Designing a minibinder against the acetyltransferase YdaF

The target is YdaF, a putative ribosomal N-acetyltransferase from Bacteroidota.

Target sequence: MNSIENFQELETNRLRLRRLEEIDWPMILYLRSDKEVNKYVNRQSAETKEKALAFITKTNNDINNGQLYQWCISLKNSPAMIGNICLWNFSQDRKTAEMGYDLSPEFQGQGIMNEAVKAVLNFGFIQLELDLIEAFTSKRNESSKKLLLRNNFKWNGSRNDPDDPDNLIYEIYKENYRCKP

Starting binder sequence: MSEEVRERFDELIERAVEAAKAGDKEELAEALDELIELVESEDDVEGLQERFQEIIEESGYPRFLIHAYALVMGLGEPNDERVDKLLEVMADN

Predicted starting complex, target first:
């Protein structure tokens, strides 16, 4: 079960989590080049249409090769991408993955990313049979920390990100995902 | 999409650009509301999405239009905060 030939789209009450398509290039350009969107992340920019299209092609190749699960977030009644969520950086035994996400500022503060996170955690723990999902976020990004805590991630203060000293490492184990009173 | 819808869409985009250039917050919000309603009512949303992309590629205001694209095509709400952001983006053009 190390590769999935077909990418599985997900749905929530309001959201479709779908494959990234070439028509998404303006939103890729926006999300990967805007200073406010990227103020807490260190990632390669996509400042031209050509770079945005190259990113889309590479992303879909990585999905097809089983190296990445990345969803474009849209509202159910609109095809337009408004954000991303992914599982990537899989461990050798494929039981641990890292979750990443971003959302266009115009759609923040509406619980949208919380819906998307819940869907992806369920997919990761149930469909992919992961044991642990990690998330790296800047200690300065209060909204991201609150989102992770709301979804039962725990900060691991004994771990440090050697690539970025401002990053905190949050963890959620499968047994804590299903913890209910 | 019909030629009538395309002409209306193009007109509304032009209104949004001109309102933002003038710093006219109320007119920008109105144009964005009408754009969102047009997208909500249109059967060929992909056609509008493609048309918006063509306008972005041909425009002298690509940063503003990409932000407007995110709001309009995502069926967001053009509240004061988001409209202020769009005006800020246009001013930094």
């Amino acid at each position: 079960m190390n590769s999935i030939e077909n990418f599985q789209e997900l749905e929530t009450n309001r959201l479709r989590l779908r494959r990234l398509e070439e028509i998404d290039w303006p939103m890729i350009l926006y999300l990967r080049s805007d200073k406010e969107v990227n103020k807490y992340v260190n990632r390669q920019s996509a400042e031209t249409k050509e770079k945005a299209l190259a990113f889309i092609t590479k992303t879909n190749n990585d999905i097809n090769n089983g190296q990445l699960y990345q969803w474009c977030i849209s509202l159910k009644n609109s095809p337009a991408m408004i954000g991303n969520i992914c599982l990537w950086n899989f461990s050798q035994d494929r039981k641990t993955a890292e979750m990443g996400y971003d959302l266009s500022p115009e759609f923040q503060g509406q619980g949208i990313m919380n819906e998307a996170v819940k869907a992806v955690l369920n997919f990761g723990f149930i469909q992919l049979e992961l044991d642990l999902i990690e998330a790296f976020t800047s200690k300065r990004n209060e909204s991201s920390k609150k989102l992770l805590l709301r979804n039962n991630f725990k900060w691991n203060g004994s771990r440090n990100d050697p690539d970025d000293p401002d990053n905190l490492i949050y963890e959620i184990y499968k047994e804590n995902y299903r913890c209910k009173p | 999409m019909s030629e009538e819808v395309r002409e209306r869409f193009d007109e509304l985009i032009e209104r949004a650009v001109e309102a933002a250039k003038a710093g006219d917050k109320e007119e920008l919000a109105e144009a964005l509301d009408e754009l969102i309603e047009l997208v909500e009512s249109e059967d060929d949303v992909e056609g509008l999405q493609e048309r918006f992309q063509e306008i972005i590629e041909e425009s002298g205001y690509p940063r503003f239009l990409i932000h407007a694209y995110a709001l309009v095509m995502g069926l967001g709400e053009p509240n004061d905060e988001r409209v202020d952001k769009l005006l800020e983006v246009m001013a930094d053009n």

Nothing here is measured in the lab: all structures and effects on binding are a model's predictions.

What does G74I do in binder helix 4, where Gly74 only grazes target Leu75, Ser78, Ala80, Ile82 and Phe107?

Prediction: The mutant scores below the starting design, which remains the current lead, and cannot be placed reliably on the target. A branched side chain probably lacks room here.

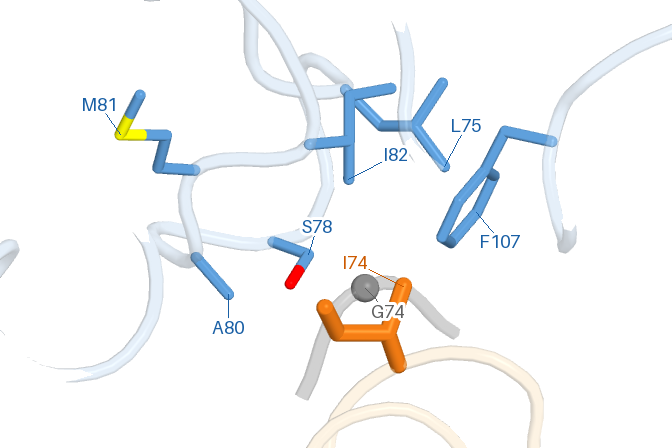
G74I near target Leu75, Ser78, Ala80, Ile82 and Phe107, with the old side chain gray, the new one orange and target residues blue. Throughout, dashed lines are the polar contacts of just the one model drawn; some don't hold up in repeat predictions, and the text doesn't count them.

Binder Glu57, in helix 3, rests against target Trp25 and forms a salt bridge with target Lys49. What happens with E57K?

Prediction: The mutation is predicted to destabilize the complex, leaving the binding mode uncertain. Reversing the charge likely turns attraction to Lys49 into repulsion.

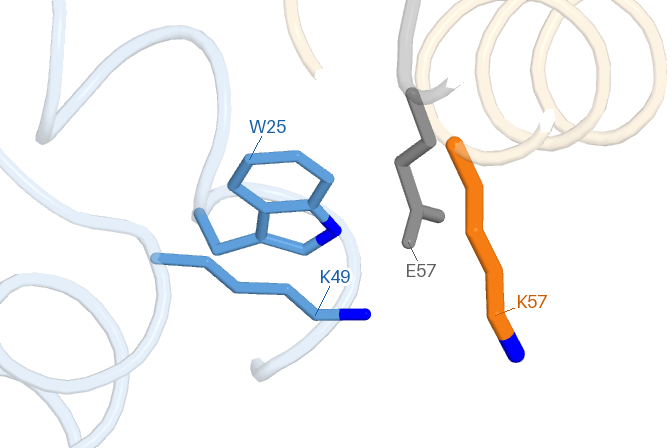
E57K beside target Trp25 and Lys49.

How does G76Y/R82Y fare? Binder loop residue Gly76 brushes target Phe107, while Arg82 in helix 5 lies against target Glu106 and hydrogen-bonds to its backbone.

Prediction: It scores below the current lead, with no dependable arrangement of the chains. Aromatic bulk or loss of the arginine's bond could be responsible.

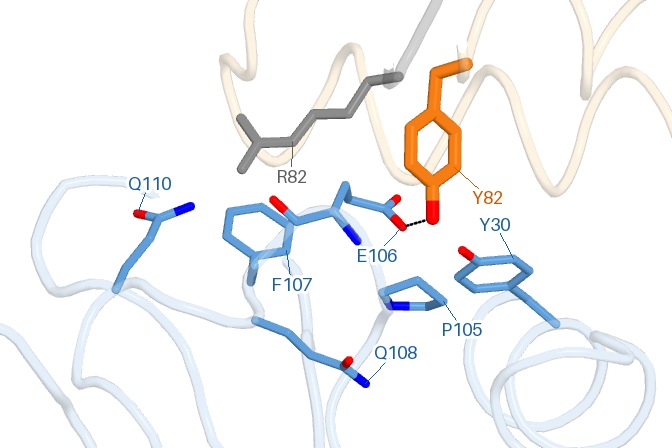
R82Y near target Tyr30, Glu106, Phe107 and Gln110.

What about A70R, in helix 4, where the alanine sits against target Met27 and Tyr30?

Prediction: The complex is predicted to be destabilized, and its geometry is unclear. A long, charged side chain probably fits poorly where a methyl group meets two largely nonpolar residues.

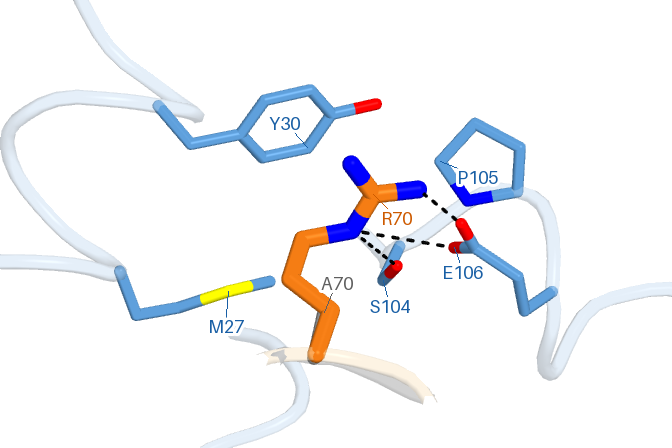
A70R among target Met27, Tyr30, Ser104 and Glu106.

Binder Glu50, in helix 3, hardly reaches target Ile23. What does E50K change?

Prediction: The mutant scores about level with the current lead and is not kept. Lys50 does lean on Ile23, so neither that contact nor the charge seems to matter much.

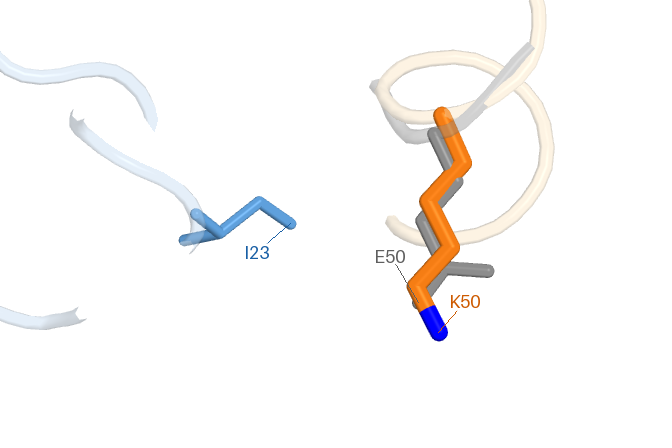
E50K beside target Ile23.

What follows from R63Q/Y69E/L71H, all in helix 4? Binder Arg63 skims target Asp34, Tyr69 covers target Pro26 and Met27, and Leu71 meets target Glu106.

Prediction: This mutant scores below the current lead and yields no trustworthy placement. Putting a charge against nonpolar Pro26 and Met27 is a plausible cause, though no mutation is tested alone.

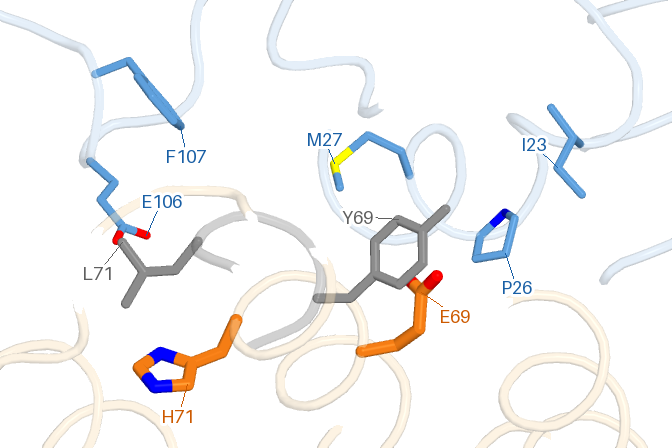
Y69E/L71H with target Pro26, Met27, Glu106 and Phe107.

How does E57G/R82Y compare, given binder Glu57's contacts with target Trp25 and Lys49, and binder Arg82's bond to target Glu106?

Prediction: The pair is predicted to destabilize the complex, and the new contacts cannot be read reliably. Glycine cannot form the salt bridge and may loosen helix 3, but the tyrosine could also contribute.

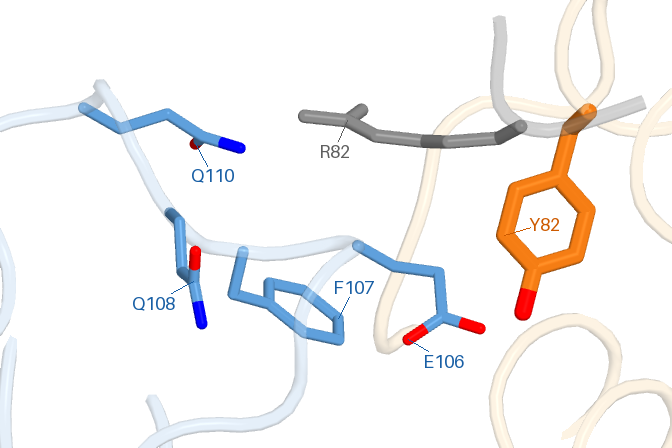
R82Y near target Glu106, Phe107, Gln108 and Gln110.

Binder Gln49, in helix 3, touches target Ile23, and binder loop residue Leu75 touches target Asn77 and Ser78. What is the effect of Q49K/L75N?

Prediction: It scores below the current lead. With the binder's position uncertain, the contacts do not show which mutation is responsible.

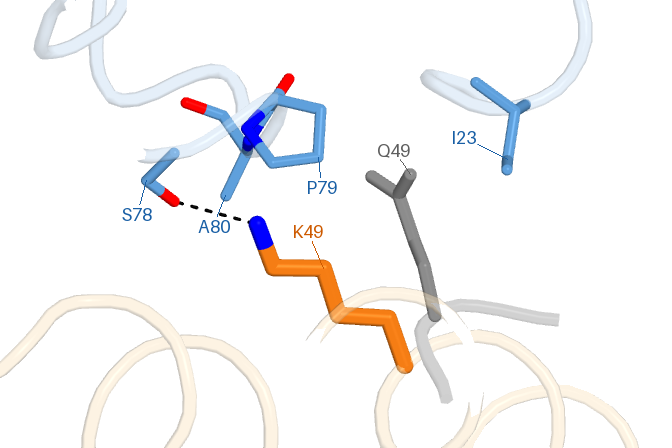
Q49K with target Ile23, Ser78, Pro79 and Ala80.

What if E57W puts an aromatic ring in place of the binder glutamate that meets target Trp25 and Lys49?

Prediction: The mutant scores below the current lead, with no well-defined docking. Any stacking on Trp25 apparently cannot make up for the salt bridge.

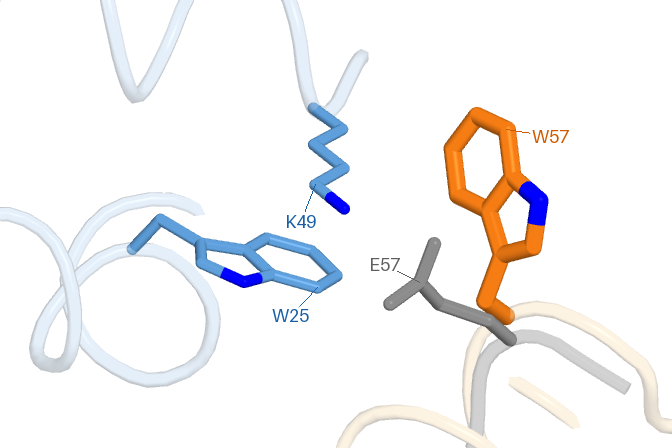
E57W beside target Trp25 and Lys49.

Binder Ile66, in helix 4, lies against target Tyr30. What does I66L do?

Prediction: It is predicted to stabilize the complex, and the mutant becomes the current lead. Leu66 contacts target Pro26 instead. Branching farther from the backbone may suit both this surface and the helix.

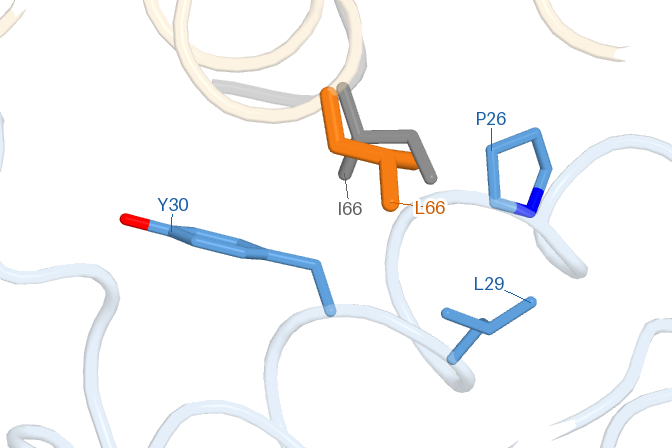
I66L near target Pro26, Leu29 and Tyr30.

How does Q53N/G76A/R82L fare? Binder Gln53, in helix 3, rests on target Trp25 and Pro26 and hydrogen-bonds to Trp25 and the target's Ile23 backbone. Binder Gly76 grazes target Phe107, and binder Arg82 touches target Glu106.

Prediction: The mutant scores far above the current lead and replaces it. Asn53 keeps the glutamine's contacts except the Trp25 hydrogen bond, Ala76 settles against Phe107, and Leu82 still meets Glu106. Binder Glu46 also gains target Ile23, and binder Leu66 gains target Tyr30. Closer nonpolar packing may explain the result, but no single mutation can be credited.

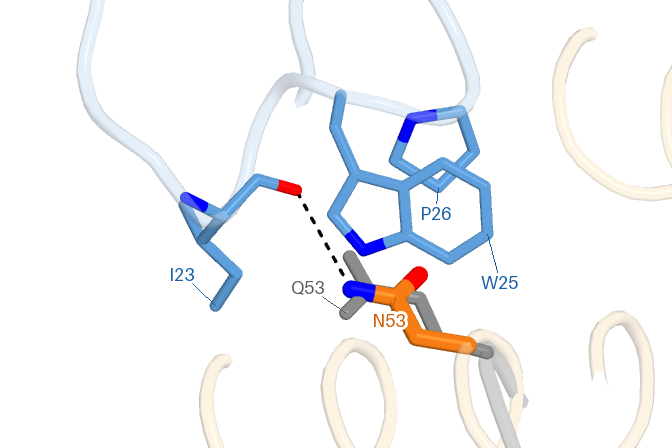
Q53N with target Ile23, Trp25 and Pro26.

What happens when L75G removes the binder loop side chain that leans on target Ser78?

Prediction: The change is predicted to stabilize the complex and is carried forward. Gly75 only skims target Leu75, Ser78 and Phe107, but binder Gln49 and Met73 reach target Pro79, and binder Tyr69 reaches target Ala80. Binder Glu46 is no longer close to the like charge of target Glu21. Glycine may let the binder reseat, outweighing the loss of Met73's backbone hydrogen bond to Ser78 and of binder Leu66's contact with target Leu29.

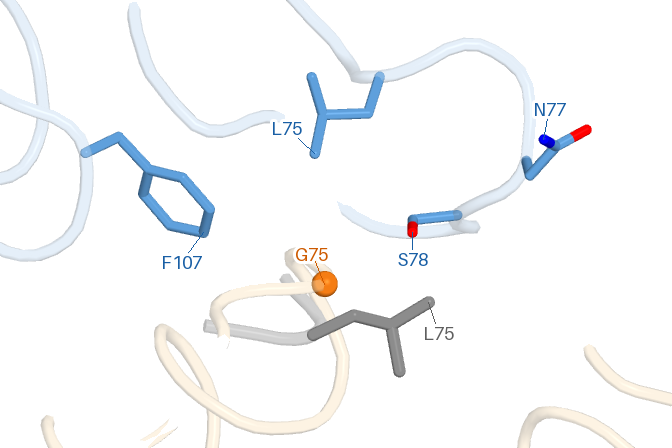
Binder L75G near target Leu75, Asn77, Ser78 and Phe107.

In helix 3, binder Val45 contacts target Pro79, and binder Glu50 now contacts target Ile23. What comes of V45P/E50Y?

Prediction: Scoring above the current lead, this mutant takes its place. Pro45 and Tyr50 keep the same partners, although binder Glu46 again nears target Glu21. The rings may cover these nonpolar residues better, but their contributions cannot be separated.

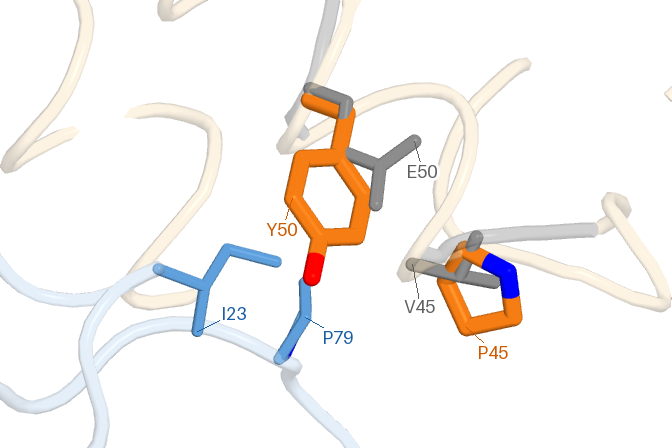
V45P/E50Y with target Ile23 and Pro79.

What does Q49E do, where the binder glutamine lies against target Ile23 and Pro79?

Prediction: It is predicted to destabilize the complex greatly. Glu49 keeps both contacts and adds target Ala80, but sits close to target Asp24. Since the shape hardly changes, repulsion between the acids is the likely cause.

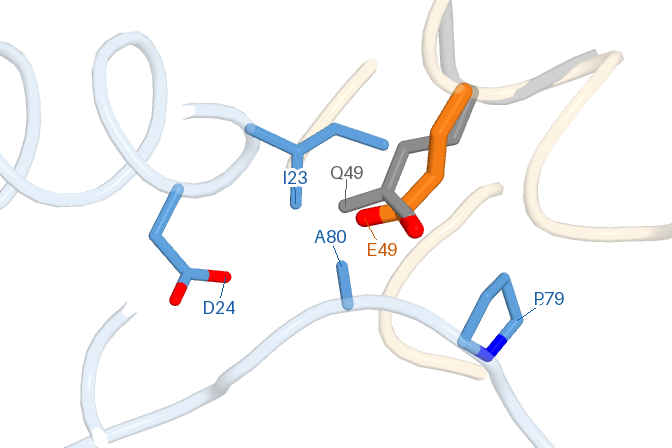
Q49E among target Ile23, Asp24, Pro79 and Ala80.

Binder Glu57 still rests on target Trp25 and pairs with target Lys49. How does E57R compare?

Prediction: It scores far below the current lead, and no reliable binding mode emerges. Like lysine, arginine presumably repels Lys49.

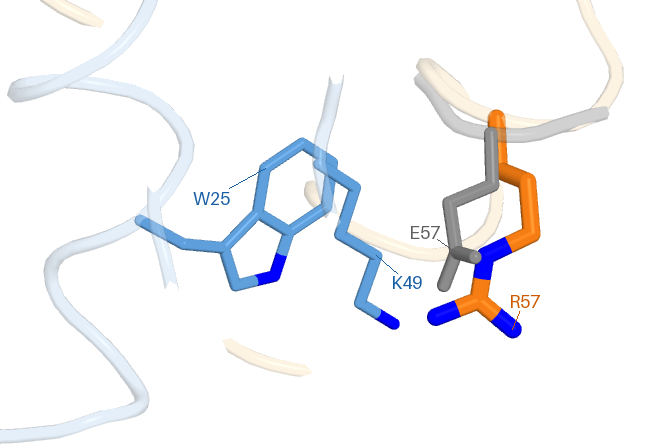
E57R beside target Trp25 and Lys49.

What about A76M, lengthening the binder loop residue that touches target Phe107?

Prediction: The mutant scores below the current lead. Met76 keeps Phe107 and adds target Gln110, binder Leu71 meets target Glu106, and binder Gly74 makes a backbone hydrogen bond to target Ser78. These added contacts do not explain the drop.

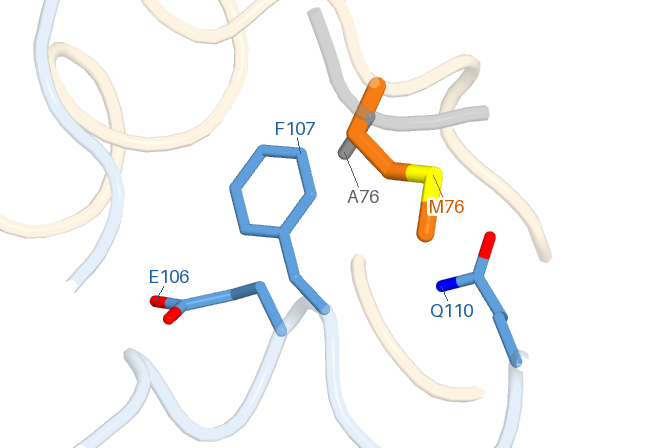
A76M near target Glu106, Phe107 and Gln110.

What is the effect of N53E/E57D? Binder Asn53 bonds to the target's Ile23 backbone and touches its Trp25 and Pro26, while binder Glu57 meets target Trp25 and Lys49.

Prediction: Together they are predicted to destabilize the complex. Asp57 keeps both contacts and the salt bridge. Glu53 touches Ile23, Trp25 and Pro26 but trades the backbone bond for one to Trp25, and binder Leu66 loses target Tyr30. The lost bond may matter, though the shorter acid at 57 could too.

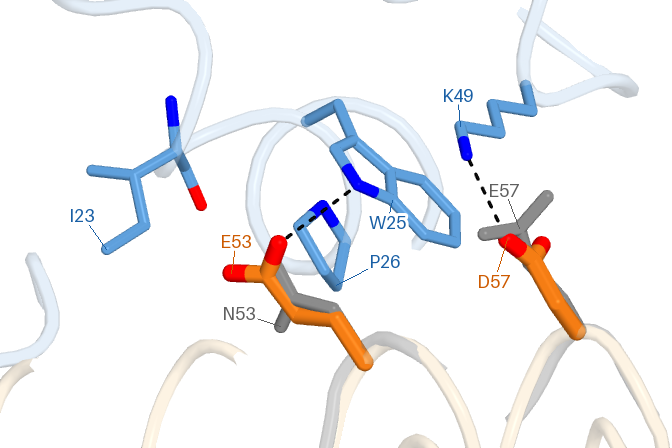
N53E/E57D with target Ile23, Trp25, Pro26 and Lys49.

The best design overall carries V45P/E50Y/Q53N/I66L/L75G/G76A/R82L. It scores far above the start, with a confidently predicted interface.

Final binder sequence: MSEEVRERFDELIERAVEAAKAGDKEELAEALDELIELVESEDDPEGLQYRFNEIIEESGYPRFLLHAYALVMGGAEPNDELVDKLLEVMADN

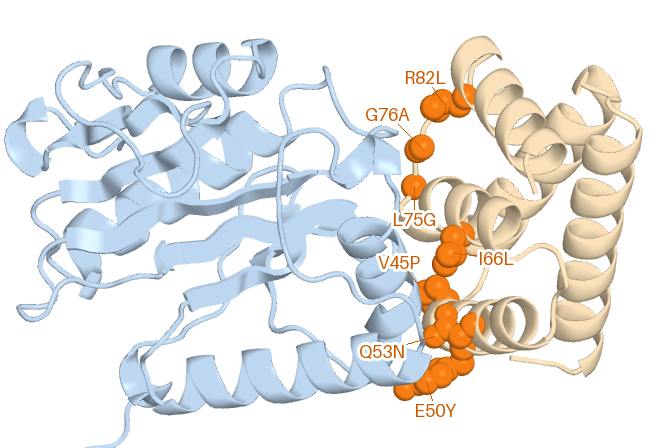
The final complex, with the target pale blue, the binder pale orange and side chains that differ from the start as orange spheres.

What does this target want from a binder? In helix 3, the predictions favor Glu57 opposite target Lys49, a neutral amide at 53 bonding to the target's Ile23 backbone, and uncharged Gln49 near target Asp24. In helix 4, they favor largely nonpolar Leu66, Tyr69 and small Ala70 over target Pro26, Met27 and Tyr30, followed by small residues at 74 to 76. Binder Pro45, Tyr50 and Leu82 meet target Pro79, Ile23 and Glu106 respectively, though like Asn53 and Ala76 they are supported only in combination. The predictions argue against a positive charge or tryptophan at binder position 57, an acid at 49, and bulky side chains at 70, 74 or 76.